The surface our binder covers is made of a few short strands, the loops around them and one side of a helix. It offers tyrosine, valine and proline to lean on, exposed backbone for hydrogen bonds, and scattered charges. It belongs to YqeC, a putative selenium-dependent hydroxylase accessory protein from Coriobacteriia. Every structure here is a model, and every effect on binding is a computed prediction rather than a measurement.

Here is the target, which may be one domain of the protein: MLGSLLHIQRGLTAIIGGGGKSTLLRALAEELSHDARVVVATSTKMYVPDWCPVVLGASPDDVQAALSEAPIVCAGSIHPPTGKLTEPRAAFSDLVCLADYVLVEADGAKKLPLKAHAEHEPVIPACAGRTVCVVGVDGLGAPVSQTCHRPQIFAQLAGVSADDAVTPEAVAAVLCAEALHDVVLINKVETAADWQAARRIAALCDTPVVAGSLWRDDLRCLR

And here is our starting design, a 64-residue minibinder: SEAERELAELVEGLDEEQREAVIAMYDALLEDGDMDPEDAAARTIRVLEQIILVIKQLRAEARR

Computed backbone of the complex, before any changes:
Amino acid sequence: MLGSLLHIQRGLTAIIGGGGKSTLLRALAEELSHDARVVVATSTKMYVPDWCPVVLGASPDDVQAALSEAPIVCAGSIHPPTGKLTEPRAAFSDLVCLADYVLVEADGAKKLPLKAHAEHEPVIPACAGRTVCVVGVDGLGAPVSQTCHRPQIFAQLAGVSADDAVTPEAVAAVLCAEALHDVVLINKVETAADWQAARRIAALCDTPVVAGSLWRDDLRCLR
Amino acid sequence: SEAERELAELVEGLDEEQREAVIAMYDALLEDGDMDPEDAAARTIRVLEQIILVIKQLRAEARR
């Protein structure tokens, strides 16, 4: 179970990083919704979900009414210039009172598998009880400049050049230096080489690490 | 395509601000999302359906 592997707790979970945050958001919401009420949202900007009811401009009462009709609802506002979802008008602390789980995508990564964080990132709600950082294994082996969002910050934290190929050691160095998360998910792990890289990252991390593919039923605790 | 024509019809029924937001949504999927026009339009329509469903639910609840 994805929730138990990541130690997801009742209340608010923030999802940060790269490589599959929206996929994790949906997968957790669907899994938890079997026995619980789930709100999904963002504290920044994300594509509006097409897979669950969307409550716009959401007051707490509107969210509560929508949850009486569906086990998962998305709460947020539309940013008209971009057409993307932004944070709900209801405070995240209010949403935590209405649902068993509130899952929040808390940064953008420009669809890149890896990232580092600028000063304004991530936007983790103060009431968050758990933060998951996602890393795409498919970012390894290519130059930092090609696979990492915020490549100059990534390179500086890892002690490498933006032209250097991303290594497991570089990824672990960035994760440890930023120290923003409670658990790491290494996503898109499929081949033997992917698993070897994931184990190397996990060996160098100081938090729990789960690895595998969200598409497959093959997720493992590595640390 | 059929999805693109359907989206165009839906957009004509919206006010200016709503139309701008829906067009921006479609464009973001096309440009940043690397979706072809048929898929971007279909996803935009599904998003609108999810929003419209909630509006109908809230209006029905208010009448009770």

The binder's second helix lies against the target's Y47, the stretch around T82, and K111. Its third helix runs along the target from V48 to L56 and continues toward D62 and E69. We compare each variant with the baseline, the best design up to that point. Mutations always refer to the binder.

## Variant 1: A28R

With A28R, the predicted affinity for the target falls sharply. This alanine, in the second helix, only grazes the target's Y47, T82 and K84, and arginine does no more. The contacts alone do not explain the loss, though a long, positive side chain may be hard to accommodate beside a lysine. We keep alanine.

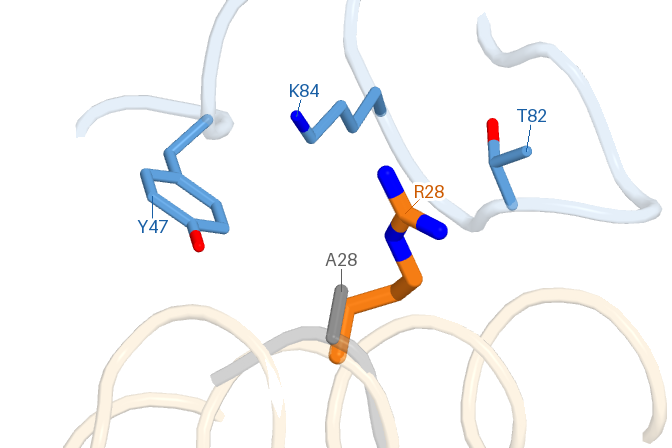
A28R beside the target's Y47, T82 and K84, with the old side chain in gray, the new one in orange and target residues in blue. Throughout, dashed lines are the polar contacts of just the one model drawn; the description keeps to bonds found in a majority of the models.

## Variant 2: G33Y

With G33Y, the modelled binder holds the target far less firmly. Glycine, at the end of the second helix, makes backbone hydrogen bonds to the target's Y47 and K111. With tyrosine, the complex can no longer be modelled with confidence. Glycine allows close approaches and unusual backbone angles, and this spot may need either. The baseline stands.

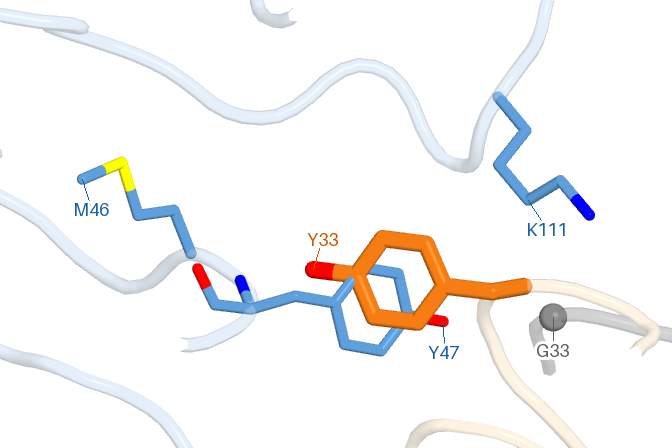
G33Y laid onto the baseline's pose, near the target's M46, Y47 and K111.

## Variant 3: G33L and Q50K

We check G33L with Q50K in silico, and the pair looks like a major downgrade. Besides replacing that glycine, it puts a positive charge in the third helix, where glutamine rests against the target's D50, C52 and P53. Lysine could in principle pair with the aspartate, but no reliable pose emerges, and this variant alone cannot tell us which mutation is responsible. We keep neither.

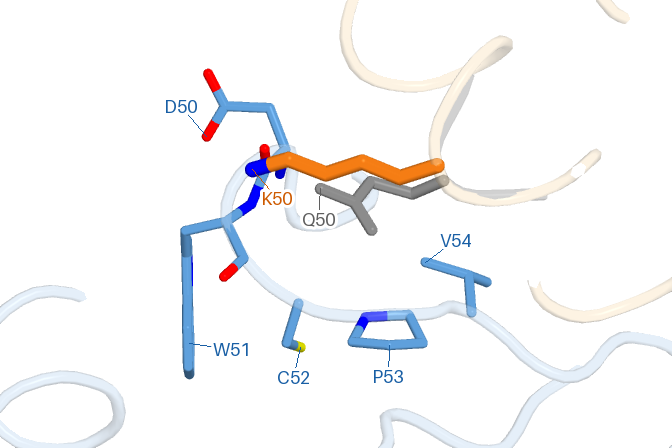
Q50K laid onto the baseline's pose, beside the target's D50, W51, C52, P53 and V54.

## Variant 4: G33L

Evaluated alone, G33L badly hurts predicted binding. The binder's placement is again uncertain, so leucine is enough to account for the previous result, and Q50K remains unjudged. An aromatic and an aliphatic side chain now fare alike, suggesting that the backbone bonds to the target's Y47 and K111 depend on glycine's small size or flexibility. Glycine stays.

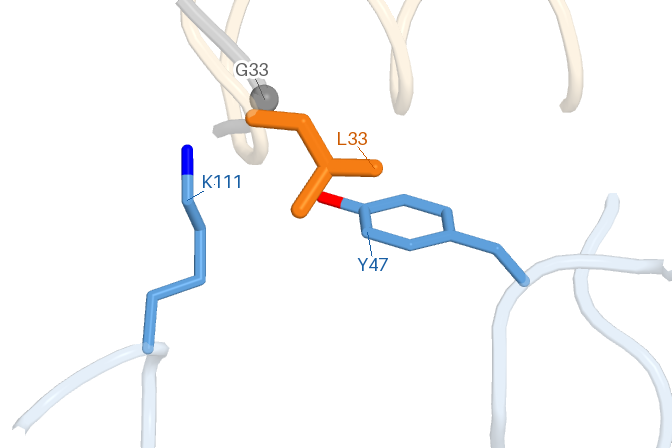
G33L laid onto the baseline's pose, near the target's Y47 and K111.

## Variant 5: L29V, D32N, R46S and V47W

Next come L29V, D32N, R46S and V47W, a large predicted regression from the baseline. In the second helix, L29 leans on the target's Y47 and D32 makes a backbone hydrogen bond to its K111. In the third, R46 forms a salt bridge with the target's D50, while V47 fits against its V48 and D50. Serine cannot keep that bridge and tryptophan may crowd the valine's space, but without a trustworthy pose we cannot divide the blame. All are dropped.

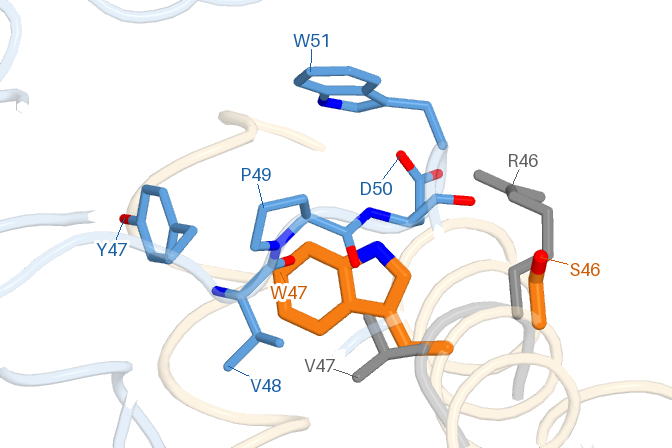
V47W and R46S laid onto the baseline's pose, along the target's Y47 to W51.

## Variant 6: R63E

With R63E, the computed affinity rises. This position lies at the far end of the third helix, and neither arginine nor glutamate makes lasting contact with the target, so the contacts offer no direct explanation. The charge reversal might act through the helix itself or through longer-range electrostatics. R63E joins the baseline, in whose model the binder's D32 forms a salt bridge with the target's K84.

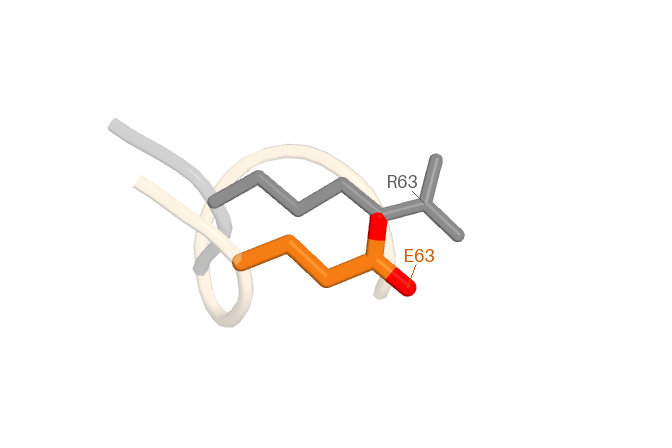
R63E, with no target residue close enough to draw.

## Variant 7: D32K, R43Y, R46Y and V47N

With D32K, R43Y, R46Y and V47N, the binder is expected to hold the target much more loosely. D32K turns the partner of the target's K84 into a like charge. The tyrosines replace both arginines beside the target's D50, one forming the salt bridge and the other, R43, bonding to the backbone of the target's V48. Asparagine makes the neighbouring valine contact polar. Any of these could explain why the model finds no convincing arrangement, and we keep none.

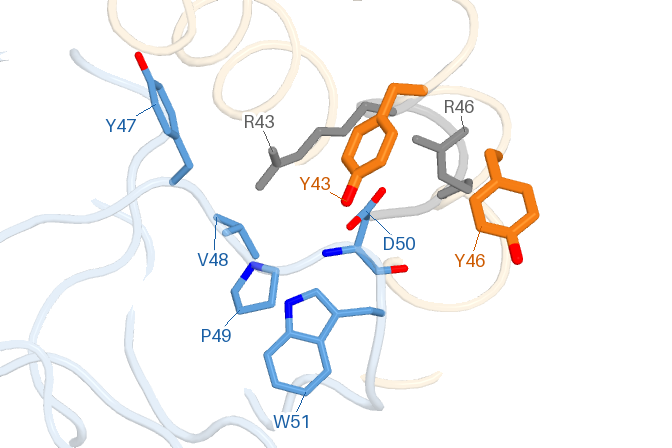
R43Y and R46Y laid onto the baseline's pose, along the target's Y47 to W51.

## Variant 8: R59E

Checked in silico, R59E looks like a downgrade. It is the same charge reversal we saw at position 63, about one helical turn earlier, and again neither side chain stays in touch with the target. The contacts do not tell us why the outcomes differ, but adding negative charge is evidently no general recipe. The baseline is unchanged.

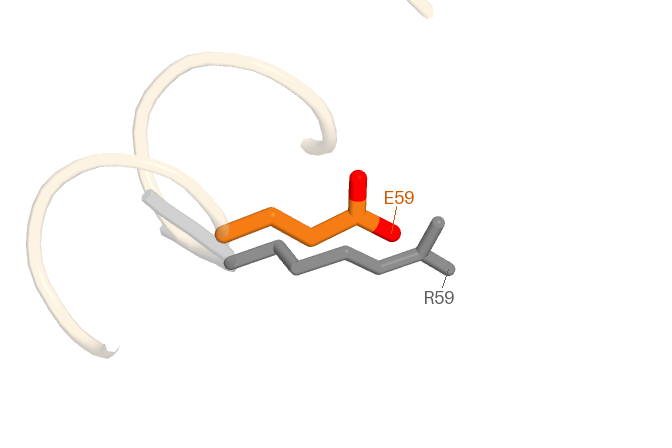
R59E, with no target residue near enough to show.

## Variant 9: A60F

When we evaluate A60F, it severely hurts predicted binding. Neither residue at this third-helix position has a steady partner on the target. Farther off, though, the binder's M25 loses its contact with the target's I78. Perhaps the bulky ring shifts how the helices sit, although that is only an inference. We keep alanine.

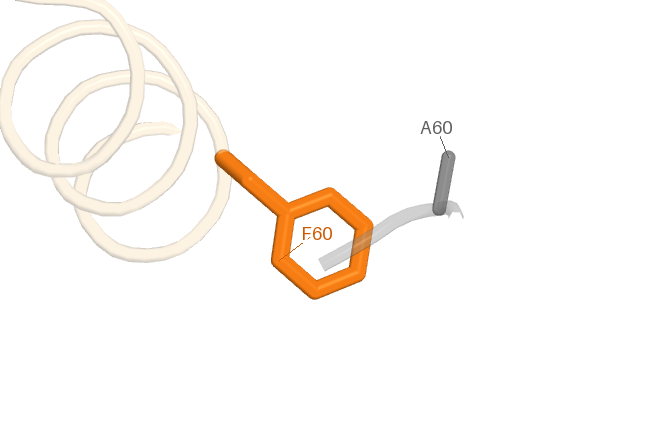
A60F with the old binder laid onto the new pose, and no target residue close enough to draw.

## Variant 10: A24G and R59E

Our next entry, A24G with R59E, is a predicted step back from the baseline. Alanine in the second helix sits against the target's T82, whereas glycine merely brushes P80 through G83. The binder's E20 gains a contact with the target's P80, its M25 loses the one with I78, and E59 remains clear of the target. Since R59E is unfavorable by itself, we cannot pin this result on glycine. The pair is set aside.

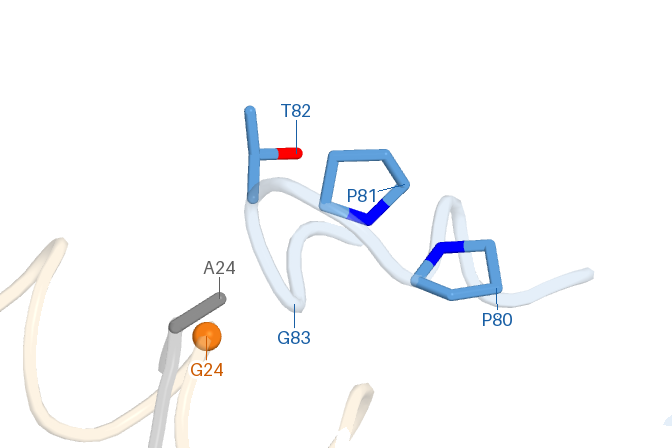
A24G beside the target's P80, P81, T82 and G83.

## Variant 11: M25D

With M25D, predicted affinity drops steeply. Methionine reaches from the second helix to the target's I78 and G83, a good use for a flexible, nonpolar side chain. Aspartate is shorter and charged, and leaves the binder without a dependable pose. The likely cost is losing that packing while forcing a carboxylate into a partly buried spot. Methionine stays.

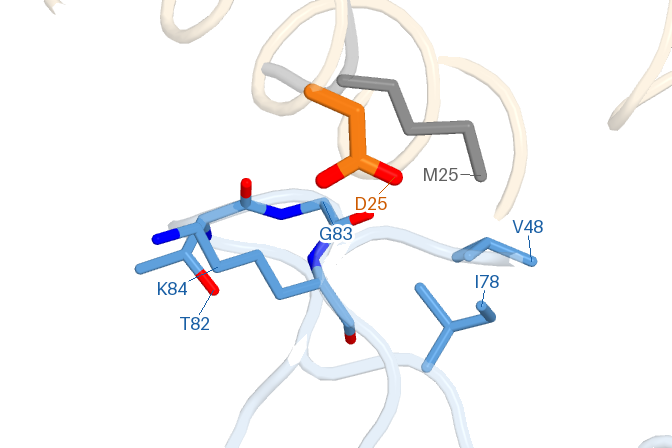
M25D laid onto the baseline's pose, near the target's V48, I78, T82, G83 and K84.

## Variant 12: A28Y, R46D, Q50Y and L58F

With A28Y, R46D, Q50Y and L58F, the modelled grip on the target is far weaker. R46D replaces the salt bridge to the target's D50 with a potential repulsion. Aromatic rings arrive where A28 skims the target's Y47, T82 and K84, where Q50 meets its D50, C52 and P53, and where L58 meets its D62. Crowding and repulsion are both plausible, but the pose is too uncertain to distinguish them. Nothing carries forward.

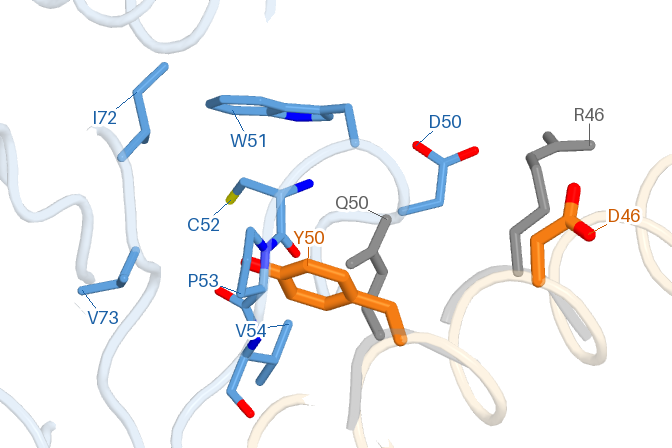
Q50Y and R46D laid onto the baseline's pose, near the target's D50 to V54, I72 and V73.

## Variant 13: A24G, D27N, R59E and E61A

We check A24G, D27N, R59E and E61A in silico, and together they look like an upgrade. As before, G24 lightly touches the target's P80 through G83, and the binder's E20 picks up P80. Positions 27 and 59 have no stable target contact before or after. E61A removes a negative charge that sits close to the target's E69.

Compare variant 10: adding D27N and E61A turns a predicted loss into a gain. Relief of repulsion is an appealing explanation, but we have not separated E61A from D27N. All four mutations enter the baseline.

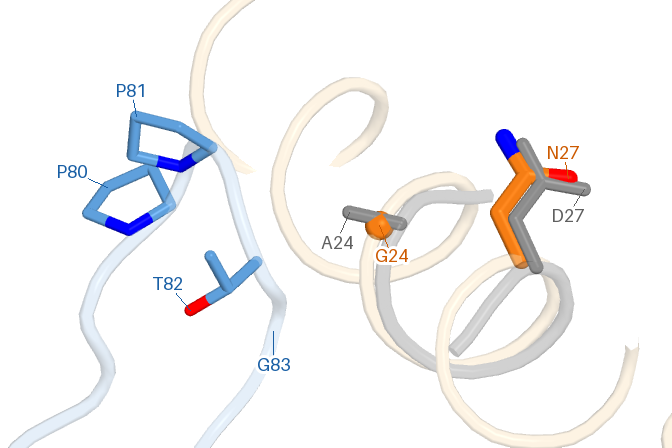
A24G and D27N, with the target's P80, P81, T82 and G83.

## Variant 14: E17D, R43G, Q57H and L58Q

Evaluated together, E17D, R43G, Q57H and L58Q greatly hurt predicted binding. Glycine gives up R43's hydrogen bond to the backbone of the target's V48 and hardly reaches its D50. Glutamine meets the target's D62 more faintly than leucine does, and D17 loses a light touch on its P80. Histidine preserves the contact with the target's E69.

Elsewhere, the binder's A28 settles against the target's Y47, but its Q50 loses a backbone-to-backbone hydrogen bond with the target's V54. Losing the arginine is a likely contributor, though it is not isolated. The baseline stands.

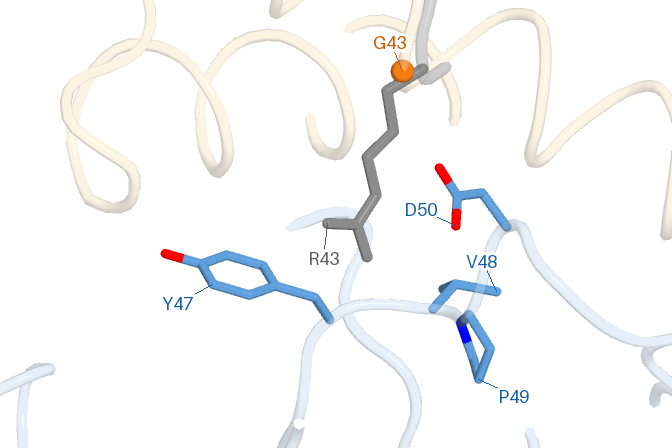
R43G beside the target's Y47, V48, P49 and D50.

## Variant 15: A28T and D32E

Now A28T with D32E, a predicted improvement on the baseline. Where alanine only skims the surface, threonine nestles against the target's Y47 and K84 and hydrogen-bonds to the backbone of its T82. Glutamate keeps the salt bridge to the target's K84 and, being longer than aspartate, also lies against Y47 and hydrogen-bonds to it.

The binder's M25 gains a backbone-to-backbone bond with the target's T82, while its L29 lets go of Y47. These modest enlargements seem to place polar groups within reach of partners, though neither can claim the gain alone. Both carry forward.

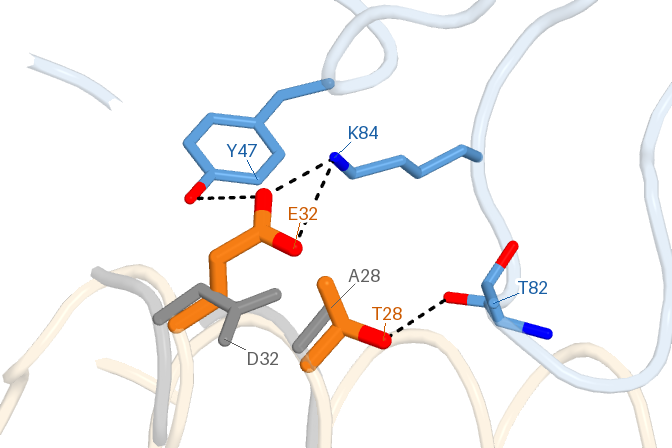
D32E and A28T beside the target's Y47, T82 and K84.

## Variant 16: Q57E

With Q57E, the expected affinity falls. Glutamine in the third helix rests against the target's E69, and glutamate, nearly the same shape, brings a like charge there. The binder's V54 also loses touch with the target's V54, and the binder's L58 with the target's D62. Repulsion may be nudging this end of the helix away. We keep glutamine.

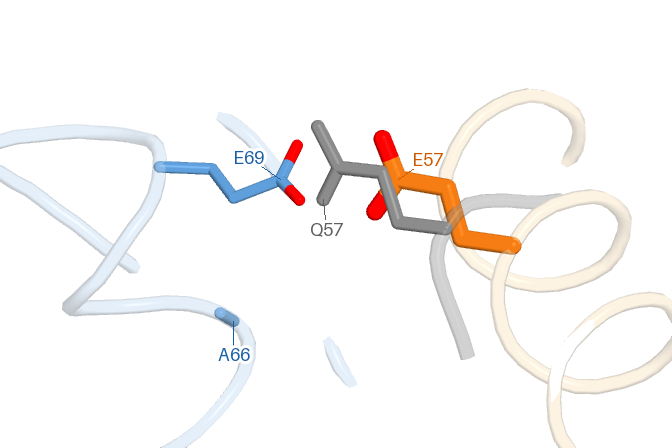
Q57E beside the target's A66 and E69.

## Variant 17: L58W

With L58W, the modelled binder holds the target less firmly. Leucine sits against the target's D62, which the larger tryptophan only just reaches. The binder's Q50 gains contact with the target's D50, but the contact between the binder's V54 and the target's V54 disappears. The ring apparently fits less well than leucine, which stays.

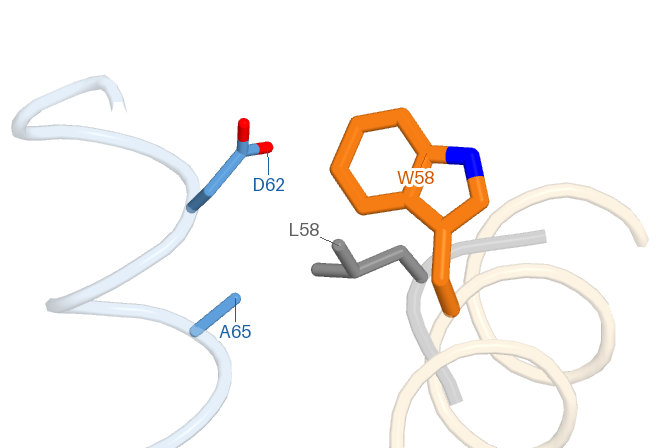
L58W beside the target's D62 and A65.

## Variant 18: A60F

Checked in silico on the present baseline, A60F looks like a downgrade, though a smaller one than before. Position 60 still has no steady contact with the target. The binder's Q50 gains contact with the target's D50 but loses its backbone bond to the target's V54. On both backgrounds, then, the ring seems to disturb the interface indirectly. Alanine remains.

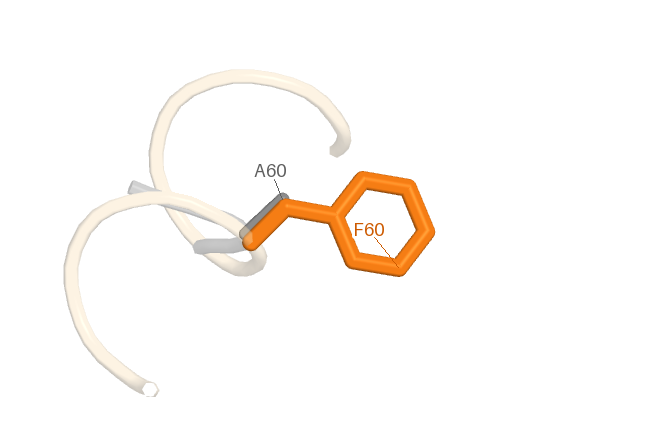
A60F, with no target residue within drawing distance.

## What this target wants

The best design is variant 15, carrying A24G, D27N, A28T, D32E, R59E, E61A and R63E. It is predicted to bind far better than the start, and its interface is modelled with confidence.

Its sequence is: SEAERELAELVEGLDEEQREAVIGMYNTLLEEGDMDPEDAAARTIRVLEQIILVIKQLEAAAER

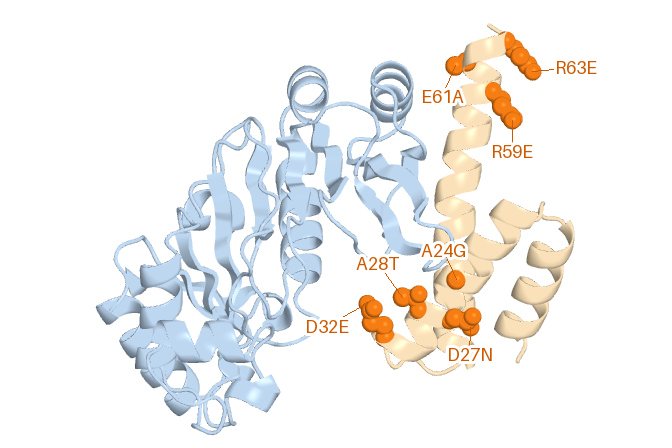
The final complex, with the target in pale blue, the binder in pale orange and side chains that differ from the start as orange spheres.

Along the binder's second helix, the predictions favor nonpolar methionine at 25, against the target's G83, and glycine at 33, whose backbone bonds to Y47 and K111. Between them, they favor compact, polar T28 paired with acidic E32, together engaging the target's Y47, T82 and K84. The binder's E20 and A21 cover the target's P80.

Along the third helix, they favor keeping R43 and R46 beside the target's D50, Q50 bonded to the target's backbone, and the nonpolar V47, I51 and V54 against the target's V48 to L56. That support comes from modelled contacts and combined mutations, since none of these positions is changed alone. Farther along, they favor neutral glutamine at 57 and leucine at 58.

The predictions argue against bulky side chains at 33, 58 and 60, arginine at 28, aspartate at 25, and negative charge facing the target's E69. Positions off the interface matter too, as R63E and A60F show, so even there the computed effect of a mutation is worth checking.